A minibinder for a DUF2461 domain-containing protein

A tryptophan sits on one strand of the target, a DUF2461 domain-containing protein, in a site that also offers methionines, basic side chains and loops carrying aromatic and acidic residues. The binder is a 68-residue minibinder. Every structure and binding outcome here is a computational prediction, and none comes from an assay.

Target sequence: MENFELTAAEAAIAGSPDIILLKNRVMEKVVGLLGEVHRGLEAADSHVRFPFREEWLKPSAKISRGEQYRQLPWVMLDFPRYFSGKEAFAFRTMFWWGHYFICTLHLGGSVKAAFRDALVGSHEALAGNGFQVYLGDDPWEHDFEGGNYKPIGSISLADWSVVTDRYDFLKIAKPFTLSQWGEVKNEVVAAYATLLVLLNSKAG

Starting binder sequence: MIYTPEQQIDRAADQFAGLDFDDLEAMREFFVENGLNAEVGDGYVEFWSPESDLAYKVDDNGDFYFLR

This is the structural model for those sequences.
Amino acid sequence: MENFELTAAEAAIAGSPDIILLKNRVMEKVVGLLGEVHRGLEAADSHVRFPFREEWLKPSAKISRGEQYRQLPWVMLDFPRYFSGKEAFAFRTMFWWGHYFICTLHLGGSVKAAFRDALVGSHEALAGNGFQVYLGDDPWEHDFEGGNYKPIGSISLADWSVVTDRYDFLKIAKPFTLSQWGEVKNEVVAAYATLLVLLNSKAG
Amino acid sequence: MIYTPEQQIDRAADQFAGLDFDDLEAMREFFVENGLNAEVGDGYVEFWSPESDLAYKVDDNGDFYFLR
């Protein structure tokens, strides 16, 4: 027989509905919070003024959630969410239970190529605003904690050009600890707004 | 590159979350094109790695659930 005895910690949890009820309330608050983030992204001056191609904004915002990413709940907002083959212009805001909020800009294919010079020219601003870059070769790798991201501020300008050109996609992210809960909506909107300003820069 | 069953599922779910599908059959085809097994159910698609007992479903609202 396998051991079915509960530890004291397990017994405390199993004997209390409150943990489950609180978890449910937190998840609903996150869904609502990401709805507010979406509205903030749409209302940002940099978003309103950004020269989007029509197809990049055609998909409406989408909130997805799941029960188990590495056994823990998560919620994601995708807006914008243009994906077509290797082409991508997408911004994802994610909550992962017990870990963090993180927002990620994903540029792929000719979309990434169109913004290449703006991105290379934005090294100082990206570094100074605490952005990190994905260094792996798989645009669909989800795991921020896998050590696959590096602060852009720890990358020299010369190496930044190399990283920017390495693959036909680029992912730039900014994480927020759960202790920043009260600020996260404004911080995500500010990060998005900053990224759009940088993408629209005419540094050359 | 060889993915673990969990990585294969996570990669497919990550791509799926950003996309729209016309119906459950289009959703099923997406997972099959990503190398997973998939079946249409009543208001959802069940999908799993060929190399694992782990199974998930995604409903027509786009929400993901662990099945086993």

That tryptophan is target W74, and binder F64 rests against it. F64 belongs to the binder's strand 4, which pairs with the target backbone at R65 and E67. On binder helix 1, R11 and D14 form salt bridges with target D138 and R92, respectively, and the following loop reaches target K62, R81 and F83. Each candidate is made from the template, meaning the best design so far, and is compared with it.

Candidate 1. The L19->W + D20->W mutant looks like a large step backward in predicted binding. In the template's loop, L19 lies against target F83 and hydrogen-bonds through its backbone to target K62, while D20 pairs with target R81. The variant cannot be placed reliably on the target. Added bulk or lost charge could be responsible, and the paired substitutions do not tell us which.

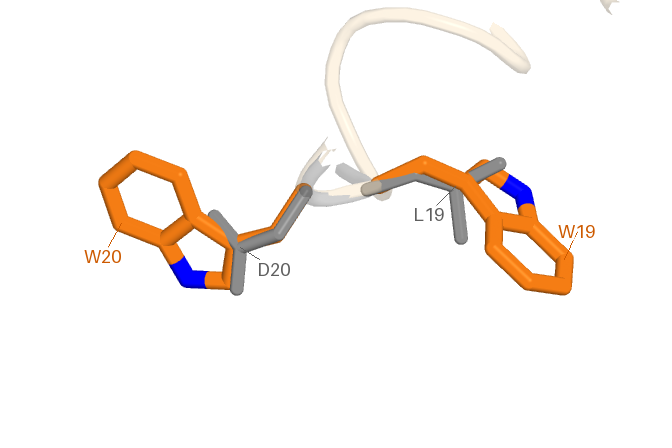
L19->W + D20->W is shown with the old binder laid onto the new pose, old side chains gray and new ones orange, and no target residue (otherwise blue) near enough to draw. Here and below, any dashes link polar atoms that lie close in one sampled model; only those that persist from model to model count as bonds in the text.

Candidate 2. What Q15->W + F66->H does to modelled binding is weaken it sharply. Q15 on helix 1 normally contacts target W140, and F66 on strand 4 contacts target Q68. With both replaced, no dependable binding arrangement emerges, so neither can be blamed individually.

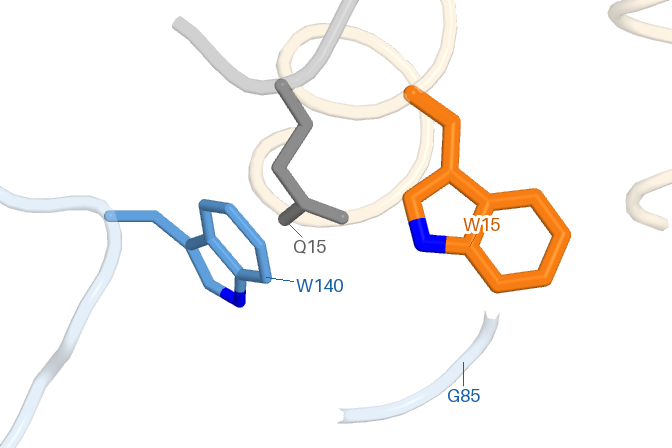
Binder Q15->W is shown with target G85 and W140.

Candidate 3. D63->T is likely a setback for predicted binding. D63 on strand 4 lies against target R65 and hydrogen-bonds to its backbone. Threonine removes the negative charge beside that arginine, which may matter, but the variant's position is too uncertain to show new contacts.

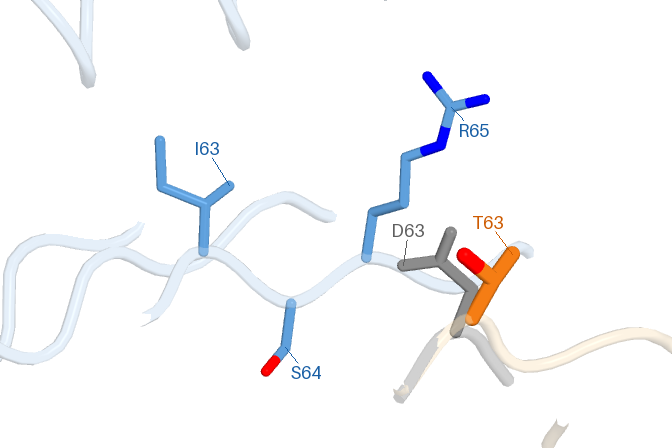
Binder D63->T is shown with target I63, S64 and R65.

Candidate 4. Computed engagement of the target by the A17->Q variant wanes steeply. A17 on helix 1 hydrogen-bonds to target K62 through its backbone. Glutamine could in principle do the same, yet the complex becomes ill-defined. A reasonable inference is that the longer side chain is hard to accommodate.

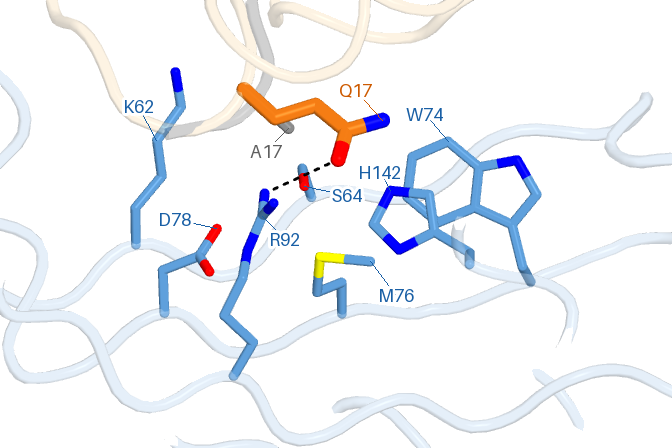
Binder A17->Q is shown among target residues including K62, S64, W74 and R92.

Candidate 5. For R11->G + A17->L, predicted affinity declines far below the template's, and no trustworthy placement remains. Glycine removes the side chain that pairs with target D138 and leans on target W140, and it generally destabilizes helices. Leucine adds bulk where the binder backbone meets target K62. Either could contribute.

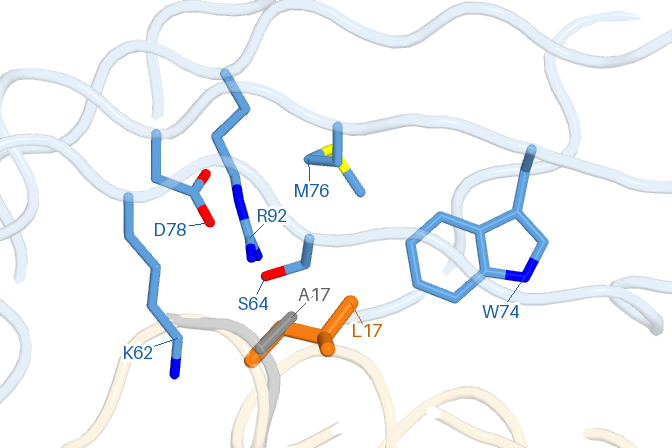
Binder A17->L is shown with target K62, S64, W74, M76, D78 and R92.

Candidate 6. Predicted binding with G62->N + D63->T improves. G62 on strand 4 only grazes the target, whereas N62 contacts target K62 and S64, hydrogen-bonds to S64 and pairs backbone to backbone with R65. T63 still touches target R65 but lacks the aspartate's hydrogen bond. Elsewhere, binder D14 loses its salt bridge to target R92, and binder F16 and A17 lose their backbone bonds to target K62. Because D63->T alone is unfavorable, the gain points to N62, probably through extended strand pairing. Whether T63 helps alongside it is untested. Both substitutions enter the template.

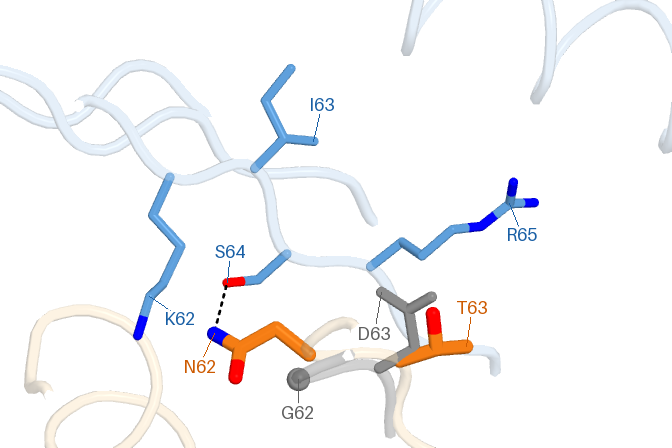
Binder G62->N + D63->T is shown with target K62, I63, S64 and R65.

Candidate 7. The Q15->F + A17->T mutant looks like a major step backward in the predictions. In the template, Q15 rests on target W140, and A17 skims target K62, S64, M76, D78 and R92. The variant has no convincing docked arrangement. Branched threonine may suit this close helical position poorly, but its effect cannot be separated from the phenylalanine's.

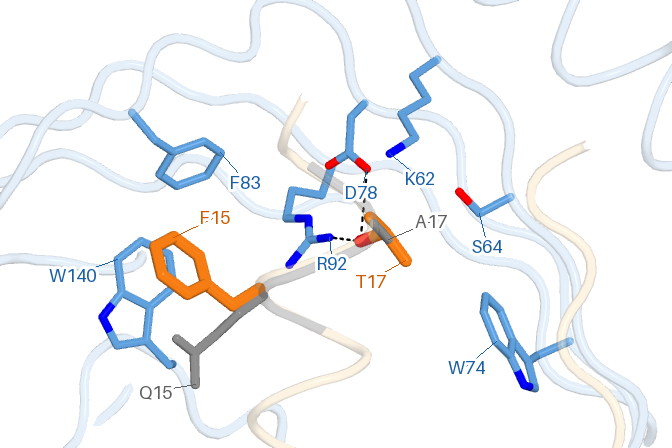
Binder Q15->F + A17->T is shown with target residues including K62, F83, R92 and W140.

Candidate 8. What A17->L + N61->F does to expected binding is weaken it. Leucine does find a place here, reaching target W74 and M76 and restoring the backbone bond to target K62, and binder D14 regains its salt bridge to target R92. However, loop residue 61 gives up its faint contact with target I63, and binder N62 loses its hydrogen bond to target S64. That loss may outweigh the added packing, though either substitution could cause it.

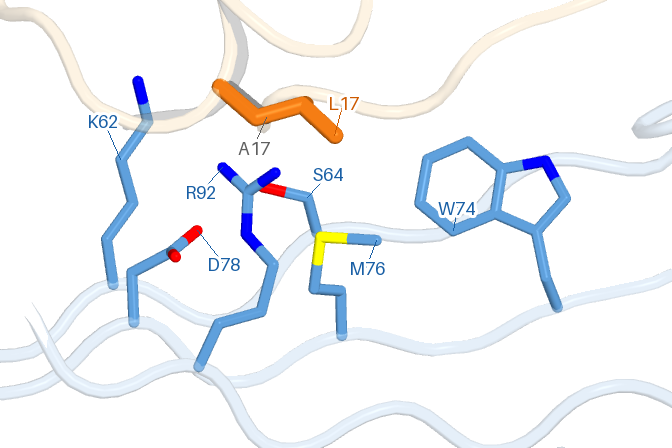
Binder A17->L is shown amid target K62, S64, W74, M76, D78 and R92.

Candidate 9. D10->S is likely a severe setback for computed binding. D10 on helix 1 lies against target Y69, and with serine the binder's placement becomes unreliable. That modest contact does not readily explain so large a drop.

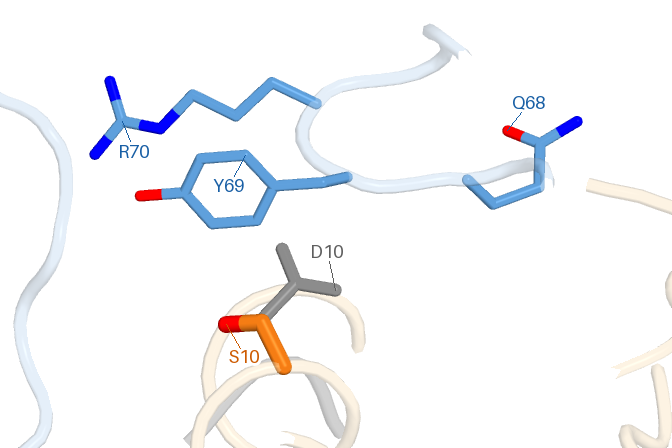
Binder D10->S is shown with target Q68, Y69 and R70.

Candidate 10. Modelled engagement of the target by the A17->R variant falls away markedly. Alanine sits close to target K62 and R92, so arginine plausibly brings both crowding and charge repulsion. This remains an inference, because the variant yields no credible complex to inspect.

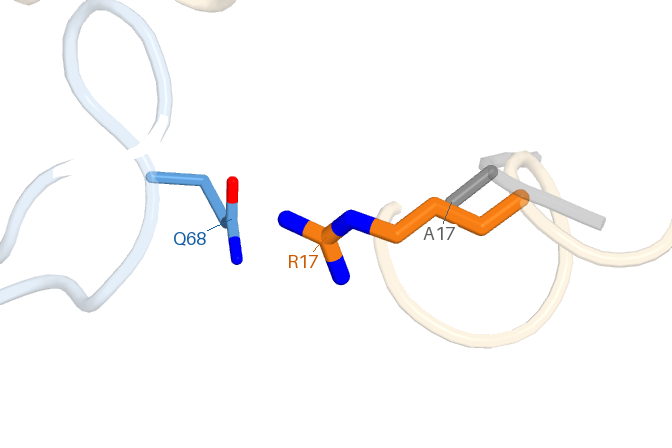
Binder A17->R is shown with target Q68, with the old binder laid onto the new pose.

Candidate 11. For A13->I, predicted affinity improves over the template's. A13 on helix 1 makes no consistent target contact, while isoleucine reaches target W74. The salt bridge from binder D14 to target R92 also returns. The larger nonpolar side chain probably helps by covering tryptophan surface beyond alanine's reach. I13 is carried forward.

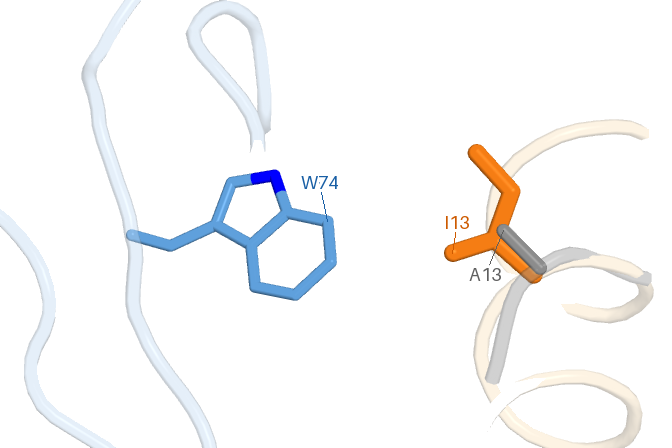
Binder A13->I is shown with target W74.

Candidate 12. Computed binding with D14->F improves. The aspartate on helix 1 forms a salt bridge with target R92 and a hydrogen bond with target H142. Phenylalanine gives these up, keeps the backbone bond to R92, and nestles among target Y69, W74, M76, M94 and H142. Binder R11 gains packing against target D138, and binder A17 and F64 gain backbone bonds to target S64 and E67, respectively, while binder Y3 loses its hydrogen bond to D138. Filling this aromatic, methionine-lined pocket appears to be worth more than the polar contacts surrendered. F14 joins the template.

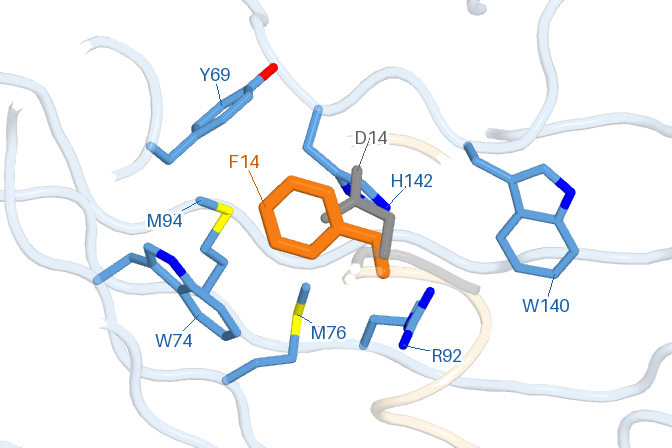
Binder D14->F is shown with target Y69, W74, M76, R92, M94, W140 and H142.

Candidate 13. The D10->Y + N61->D mutant looks like a wash for predicted binding. Tyrosine keeps the contact with target Y69, adds packing against Q68 and W74, and hydrogen-bonds to W74 and the E67 backbone. Binder E6 and Y56 gain bonds to the target backbone at R70 and Q68, but binder A17 loses its bond to target S64. Residue 61 still only brushes target I63. A busier interface need not be a better one, and the template stays as it is.

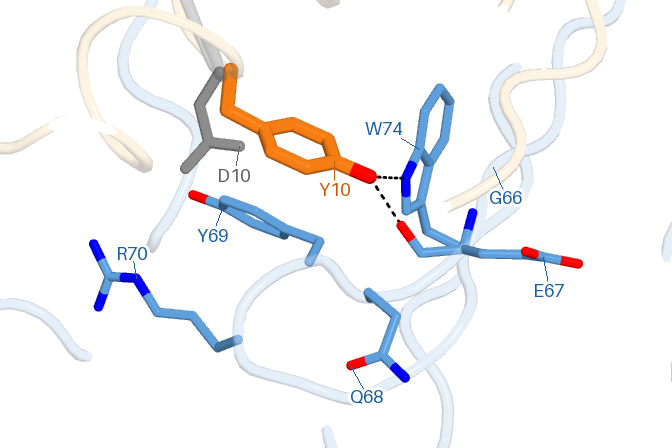
Binder D10->Y is shown with target residues including E67, Q68, Y69 and W74.

Candidate 14. What Q15->L + N62->E does to predicted binding is weaken it greatly. Leucine preserves the contact with target W140. Glutamate forms a salt bridge with target K62 but loses the asparagine's bond to target S64 and backbone pairing with R65. Binder D20 also loses the salt bridge it makes with K62 in the template, and binder A17 switches its backbone bond from S64 to K62. Disrupted strand pairing is a plausible cause, although a cost from leucine cannot be excluded.

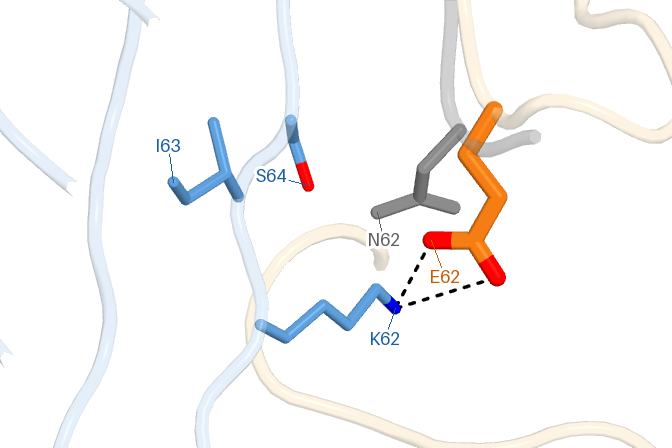
Binder N62->E is shown with target K62, I63 and S64.

Candidate 15. L19->G is likely a wash for modelled binding. Glycine loses leucine's contact with target F83, but its backbone keeps the bond to target K62 and adds another to target R81. The flexible loop may be trading packing for hydrogen bonding about evenly. The template retains L19.

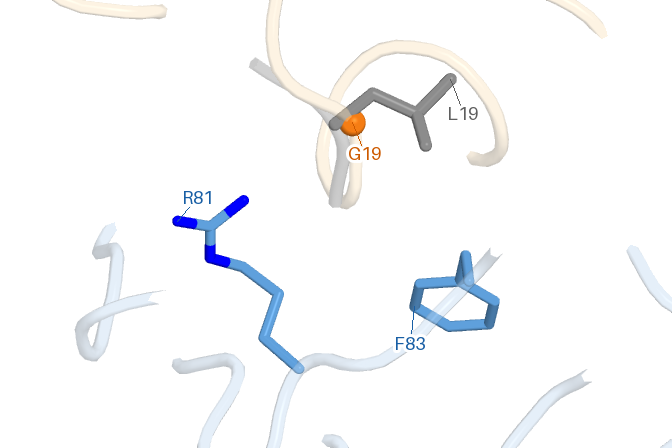
Binder L19->G is shown with target R81 and F83.

The best design overall is candidate 12, which carries A13->I + D14->F + G62->N + D63->T. It is predicted to bind far better than the starting design, and its interface is modelled with confidence.

Final binder sequence: MIYTPEQQIDRAIFQFAGLDFDDLEAMREFFVENGLNAEVGDGYVEFWSPESDLAYKVDDNNTFYFLR

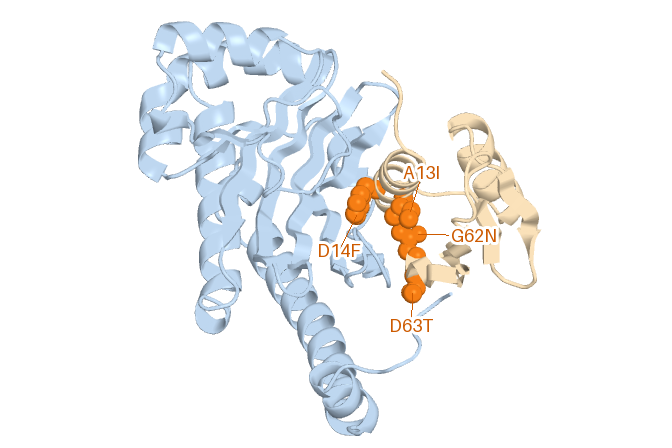
The whole final complex is shown with the target pale blue, the binder pale orange and the side chains that differ from the start as orange spheres.

For this target, the predictions favor nonpolar packing from helix 1 combined with backbone pairing from strand 4. On the helix, they prefer an aliphatic side chain such as isoleucine at binder position 13, against target W74, and an aromatic one such as phenylalanine at 14, among target Y69, W74, M76, M94 and H142. On the strand, they favor asparagine at 62, bonded to target S64 and R65, with binder T63, F64, Y65 and F66 continuing along the target from R65 to Q68.

Around this core, the favored binder keeps a small alanine at 17, D10 against target Y69, R11 paired with target D138, Q15 against target W140, and an acidic D20 pairing with target K62 and R81. The case for R11, Q15, D20 and F66 is less direct, since each changes only alongside another substitution. Position 19 tolerates glycine, and position 10 tolerates tyrosine when 61 is aspartate. The predictions argue against larger residues at 17, serine at 10, tryptophans at 19 and 20 together, threonine at 63 without asparagine at 62, and combinations that break the hydrogen bonds made by binder N62.